Nanobody mutations against a pithovirus DUF2493 protein

The surface this nanobody covers on its target, a DUF2493 domain-containing protein from pithoviruses, is a largely hydrophobic patch. It takes in the C-terminal strand, neighbouring strands and loops, and helical segments that carry lysines.

Target sequence: MSRVLVCGDRNWSDRKFLEDYLDKINIDTLIQGDCSGADIMAKDYAERKKIACLSFPALWNEYGNRAGPIRNALMLEEGKPDFVVAFHDDMENSKGSKDMKNKAKKAGLPVVVASHERIYLA

Starting nanobody: EVQLVESGGGLVQPGGSLTLSCAASGFSISPYVMAWYRQAPGKKRELVAGVEVDGATEYMDSVKGRFTISRDNAKNSVYLQMNSLRAEDTAVYYCAAASPYTYVFTYWGQGTLVTVSS

Every structure here is computed, and every statement about binding is inferred from those models rather than measured. Residues are numbered sequentially along each chain, not by an antibody scheme. Each round makes one mutation in the binder and compares it with the reference, the best design so far.

1. Claim: the Ala56→Arg variant is predicted to bind better than the starting design. Agree or disagree? Result: Agree, and it becomes the reference. In CDR2, Ala56 has no steady target contact, whereas arginine lies near target Arg118. Two positive charges would ordinarily repel, so this contact does not explain the gain.

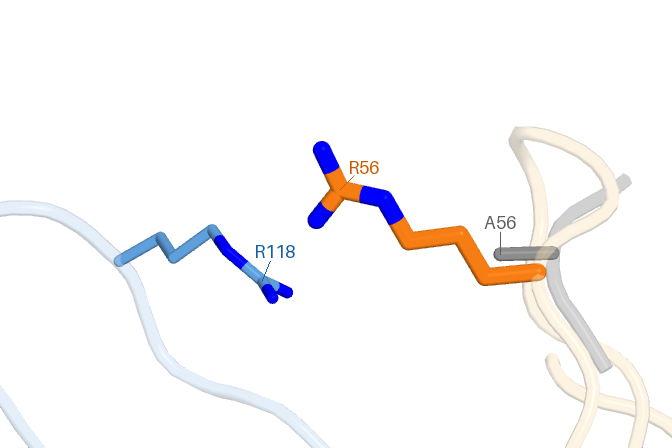
Ala56→Arg beside target Arg118, with the old side chain gray, the new one orange and target residues blue. The close-ups each come from a single predicted structure, whose polar contacts are dashed; the text counts only contacts that most of the models share.

2. Does Thr102→Leu impair predicted binding? Result: Yes, severely. In CDR3, Thr102 makes a backbone hydrogen bond to target Tyr21 and rests against target Lys24 and Ile25. With leucine, the binder cannot be placed reliably. Perhaps the larger side chain does not fit so close to the helix.

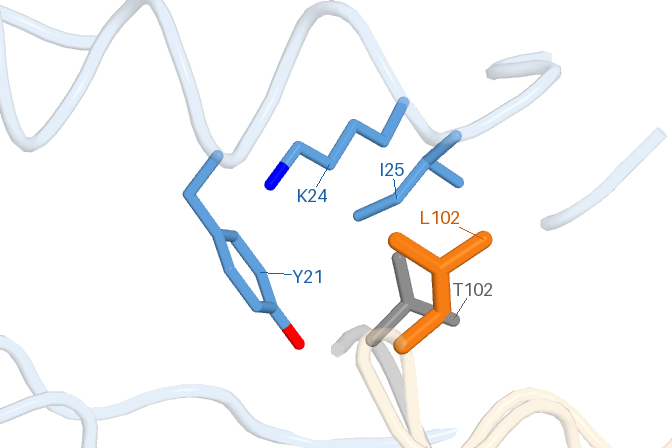
Thr102→Leu with target Tyr21, Lys24 and Ile25.

3. Does Tyr59→Gln represent an improvement in modelled binding? Result: No, a regression. Either residue at this CDR2 position only grazes target Lys105, but binder Leu47 loses its packing against target Leu121. The tyrosine may help indirectly, by supporting nearby binder residues.

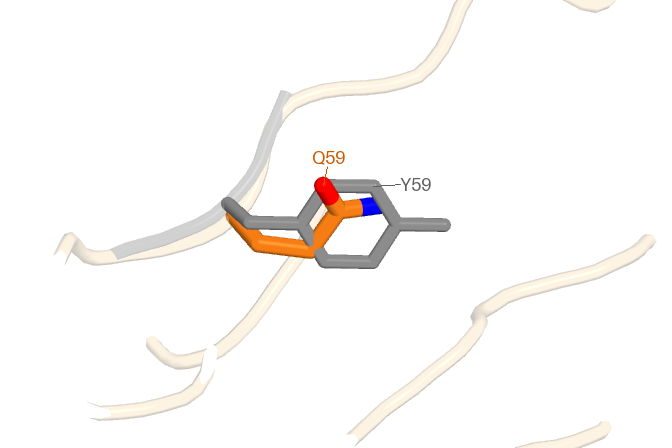
Tyr59→Gln, with no target residue near enough to draw.

4. What is the expected affinity change for Glu58→Asp? Result: A large decrease. In the reference, Glu58 of CDR2 forms a salt bridge with target Lys105 and packs against target Ala122. Aspartate loses the bridge and scarcely reaches Ala122. The charge is the same, so being one carbon shorter is the likely problem.

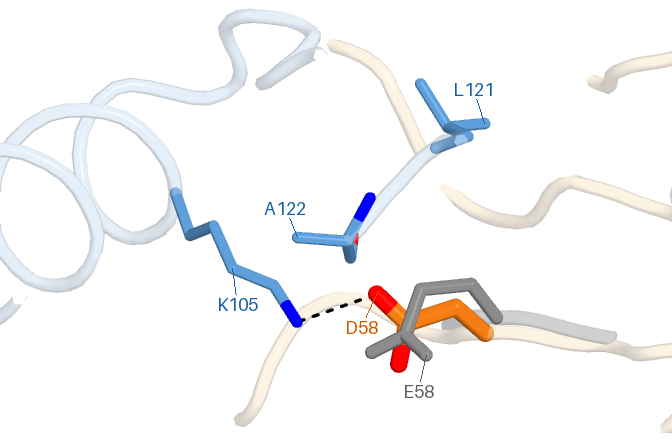
Glu58→Asp with target Lys105, Leu121 and Ala122.

5. Is Val104→Ile deleterious to predicted binding? Result: Yes, strongly. Both side chains at this CDR3 position sit against target Ile25 and Phe83, so the contacts leave the loss unexplained. One possibility is that the site has no room for an extra carbon.

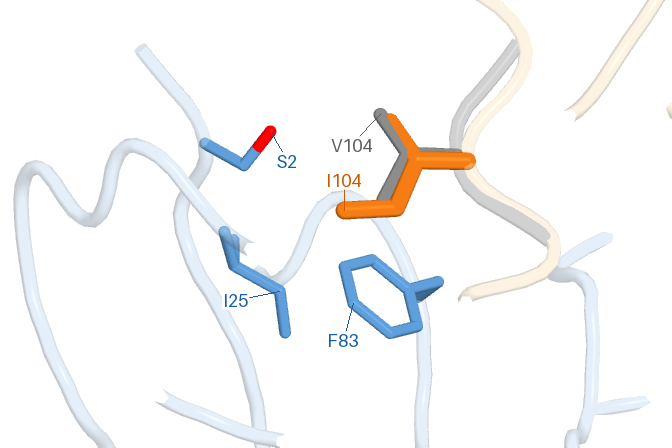
Val104→Ile with target Ser2, Ile25 and Phe83.

6. Claim: the Glu58→Trp variant is predicted to bind better than the reference. Agree or disagree? Result: Disagree; it fares worse. Tryptophan packs against target Leu121 but gives up the salt bridge to target Lys105. Leu121 also loses its packing with binder Leu47 and its backbone hydrogen bond with binder Glu52, suggesting that the bulky ring displaces useful neighbours.

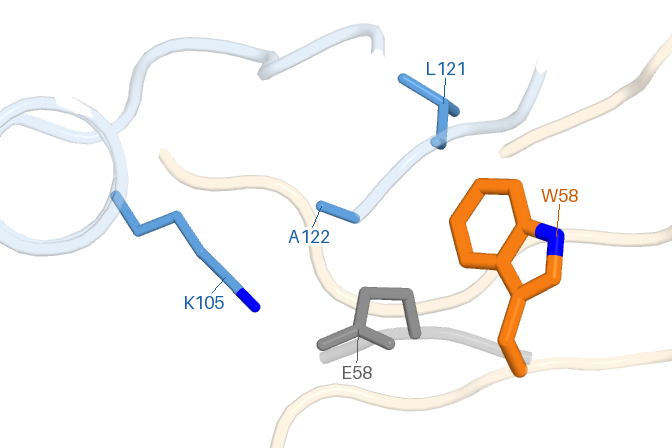
Glu58→Trp with target Lys105, Leu121 and Ala122.

7. Does Val104→Leu impair modelled binding? Result: Yes, greatly. Valine nestles against target Ile25 and Phe83, while the leucine variant yields no dependable bound arrangement. Together with the isoleucine result, this suggests that size and shape matter here as well as hydrophobicity.

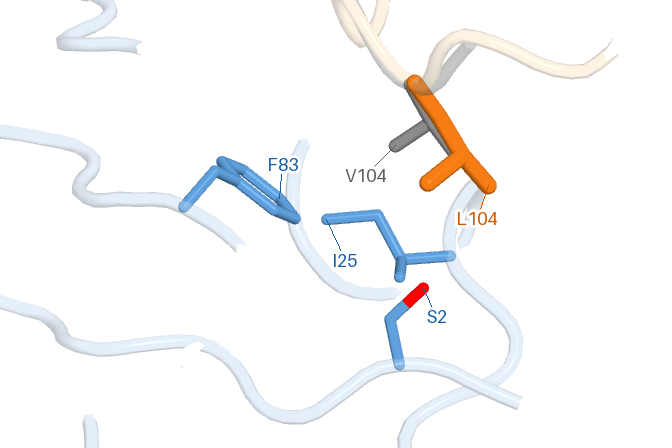
Val104→Leu with target Ser2, Ile25 and Phe83.

8. Does Pro31→Thr represent an improvement in predicted binding? Result: No; it is neither better nor worse. Neither residue at this CDR1 position keeps a steady contact with the target, which fits the lack of effect. The reference retains proline.

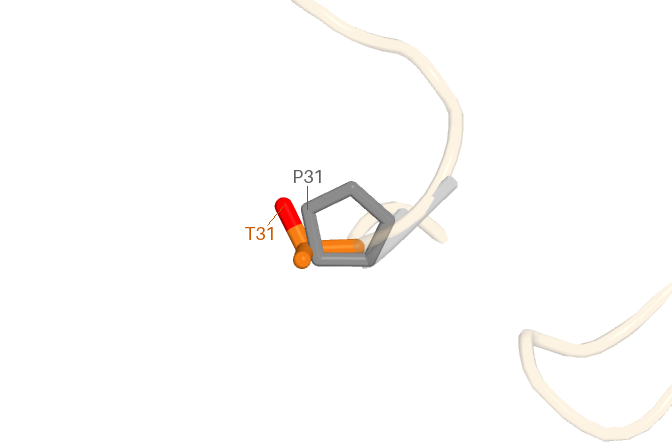
Pro31→Thr, with no target residue near enough to draw.

9. What is the expected affinity change for Arg56→Phe? Result: A steep decrease. Arginine lies close to target Arg118, whereas phenylalanine finds no lasting partner. Removing an apparent charge repulsion does not help, and a hydrophobic ring seems to have nothing to settle against.

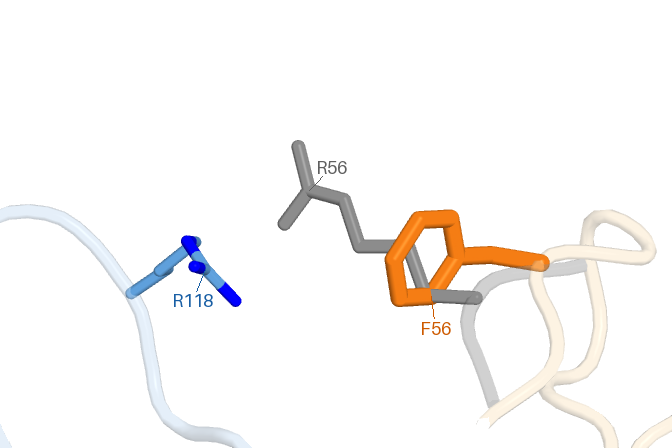
Arg56→Phe with target Arg118.

10. Is Gly50→Asp deleterious to computed binding? Result: Yes, highly. Gly50 in CDR2 lightly touches target Leu121, and with aspartate the model of the complex becomes unreliable. A charged side chain is probably hard to accommodate beside that leucine, where there was no side chain before.

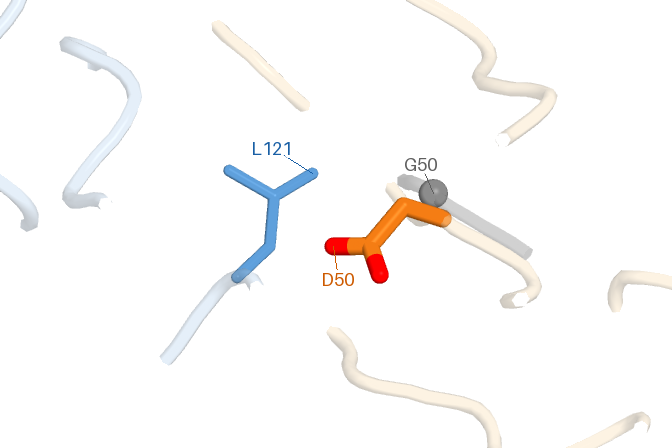
Gly50→Asp with target Leu121.

11. Claim: the Arg56→His variant is a better predicted binder than the reference. Agree or disagree? Result: Disagree; it is worse. Histidine gives up arginine's approach to target Arg118 and makes no consistent contact of its own. It is shorter and mostly uncharged, and either difference might matter.

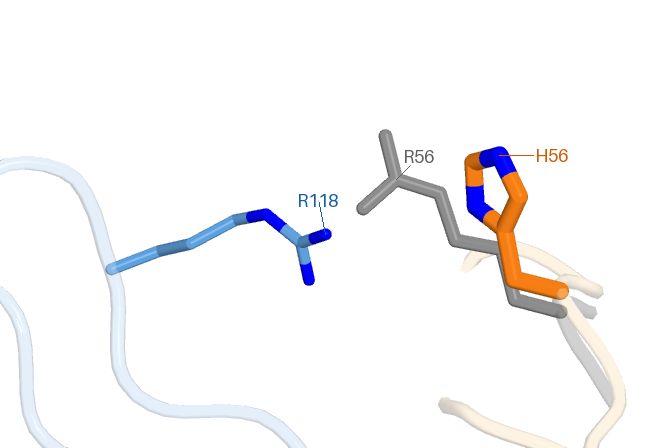
Arg56→His with target Arg118.

12. Does Arg56→Gln impair predicted binding? Result: Yes, by a wide margin. Glutamine only brushes target Arg118, and binder Leu47 no longer packs against target Leu121. Arginine thus outranks alanine, phenylalanine, histidine and glutamine, perhaps through its reach or its guanidinium group, though the contacts do not settle why.

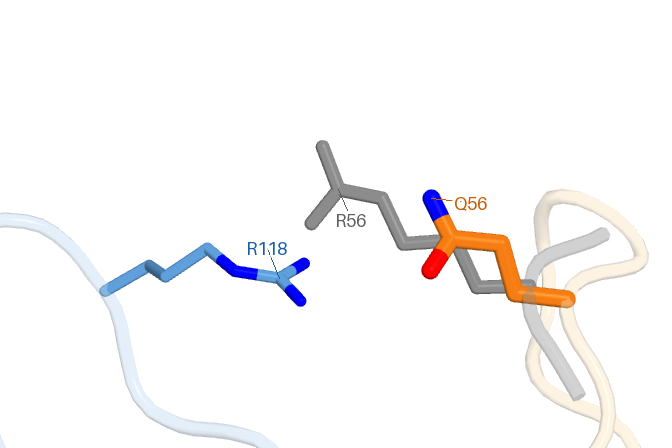
Arg56→Gln with target Arg118.

13. Does Tyr101→Glu represent an improvement in modelled binding? Result: Yes, and Glu101 joins Arg56 in the reference. Both residues at this CDR3 position only skim target Tyr21, Lys24 and Ile119, but binder Thr102 now packs against Tyr21. A negative charge may suit the nearby lysine and help the loop settle against the helix.

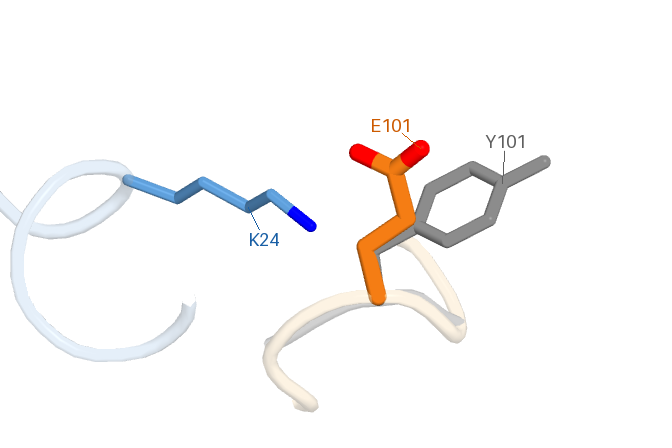
Tyr101→Glu with target Lys24.

14. What is the expected affinity change for Glu101→Gly? Result: A large decrease. Glycine keeps faint contact with target Tyr21 and Ile119 but loses touch with target Lys24. The cost could come from the missing charge attraction, a more flexible loop, or both.

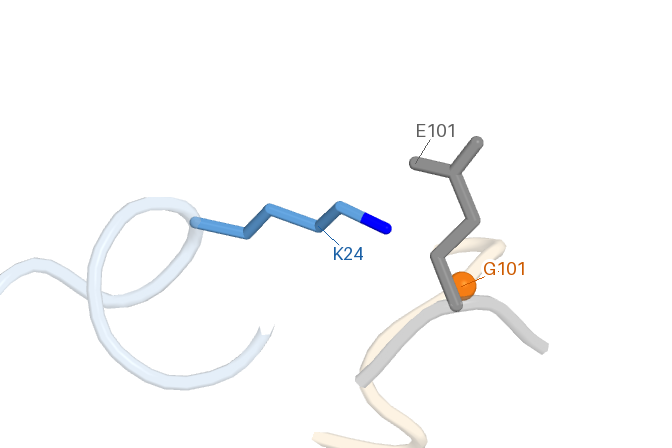
Glu101→Gly with target Lys24.

15. Is Tyr103→His deleterious to predicted binding? Result: No; it is advantageous, and is carried into the reference. In CDR3, histidine keeps tyrosine's packing against target Val112, Ile119, Tyr120 and Leu121, but lacks its hydrogen bond to the Ile119 backbone. Binder Arg56 now packs against target Arg118, while binder Lys64 approaches the like-charged target Lys105. The smaller ring may allow a closer fit that outweighs the lost bond.

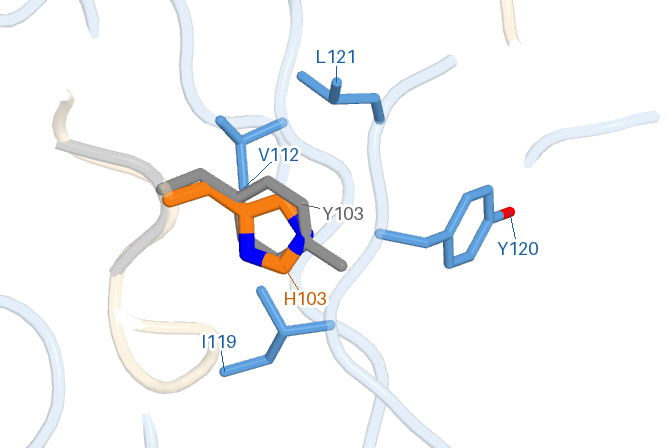
Tyr103→His with target Val112, Ile119, Tyr120 and Leu121.

16. Claim: the His103→Ile variant is predicted to bind better than the reference. Agree or disagree? Result: Disagree; it is about equal, so histidine stays. Isoleucine likewise covers target Val112, Ile119, Tyr120 and Leu121, and binder Leu47 gains packing against Leu121. Filling this site apparently requires neither a ring nor a polar group.

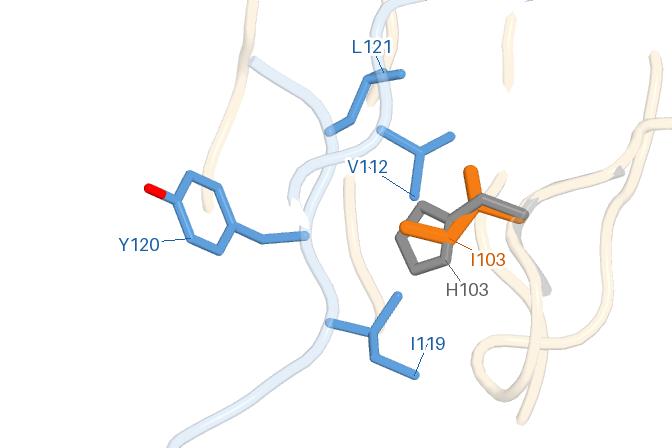
His103→Ile with target Val112, Ile119, Tyr120 and Leu121.

17. Does His103→Met impair computed binding? Result: Yes, sharply. Methionine still meets target Val112, Ile119 and Tyr120 but stops packing against Leu121, and binder Val104 loses its packing with target Ile25. A new salt bridge between binder Glu52 and target Arg118 does not compensate. The flexible, unbranched chain may seat the loop less well.

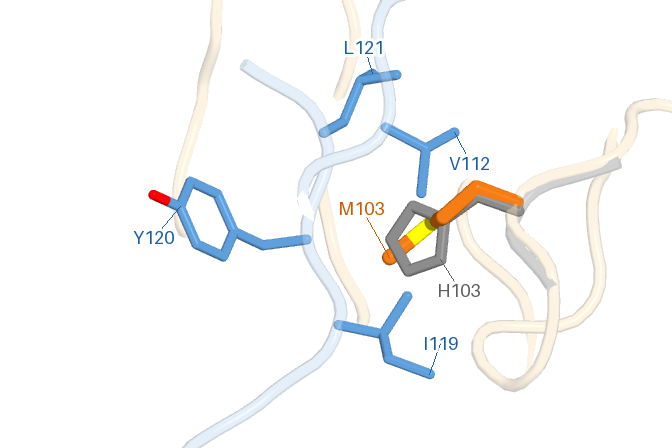
His103→Met with target Val112, Ile119, Tyr120 and Leu121.

18. Does Pro100→Arg represent an improvement in predicted binding? Result: No; it is much the same, and proline is kept. Both residues make only glancing contact with target Ile119, so this CDR3 position seems to lie at the margin of the interface.

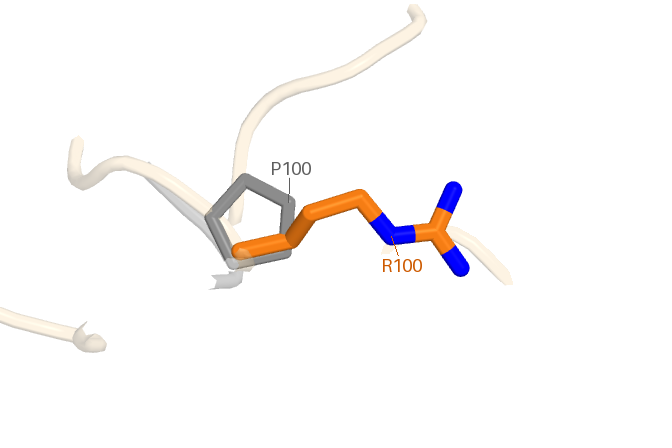
Pro100→Arg, with no target residue near enough to draw.

The best design overall carries Ala56→Arg/Tyr101→Glu/Tyr103→His. It is predicted to bind far better than the starting nanobody, and its interface is modelled with confidence.

Final nanobody: EVQLVESGGGLVQPGGSLTLSCAASGFSISPYVMAWYRQAPGKKRELVAGVEVDGRTEYMDSVKGRFTISRDNAKNSVYLQMNSLRAEDTAVYYCAAASPETHVFTYWGQGTLVTVSS

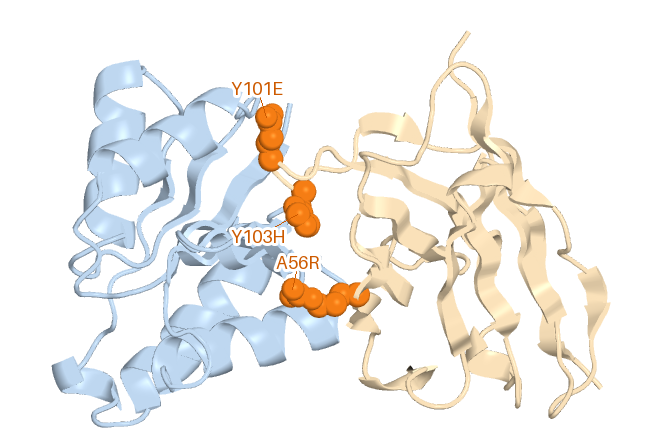
The final complex, with the target pale blue, the binder pale orange and side chains that differ from the start as orange spheres.

What, then, does this target want from a binder? In CDR3, the predictions favor a close fit: histidine or isoleucine at 103 against the target's C-terminal strand, valine at 104 against target Ile25 and Phe83, and threonine at 102 against target Tyr21, Lys24 and Ile25. Glutamate is preferred at binder position 101, near that lysine.

In CDR2, they favor glutamate at 58, long enough to bridge to target Lys105, and arginine at 56 despite the neighbouring target Arg118, with binder Gly50 and Tyr59 left in place. Binder Leu47 and Glu52 add hydrogen bonds to the backbone of target Gly108 and Leu121 respectively, though no round tests either residue.

The predictions argue against larger aliphatic side chains at binder positions 102 and 104, aspartate at 50, a shorter or bulkier residue at 58, glycine at 101 and methionine at 103. Even conservative swaps deserve caution, since a single carbon removed at 58 or added at 104 brings a large loss in predicted binding.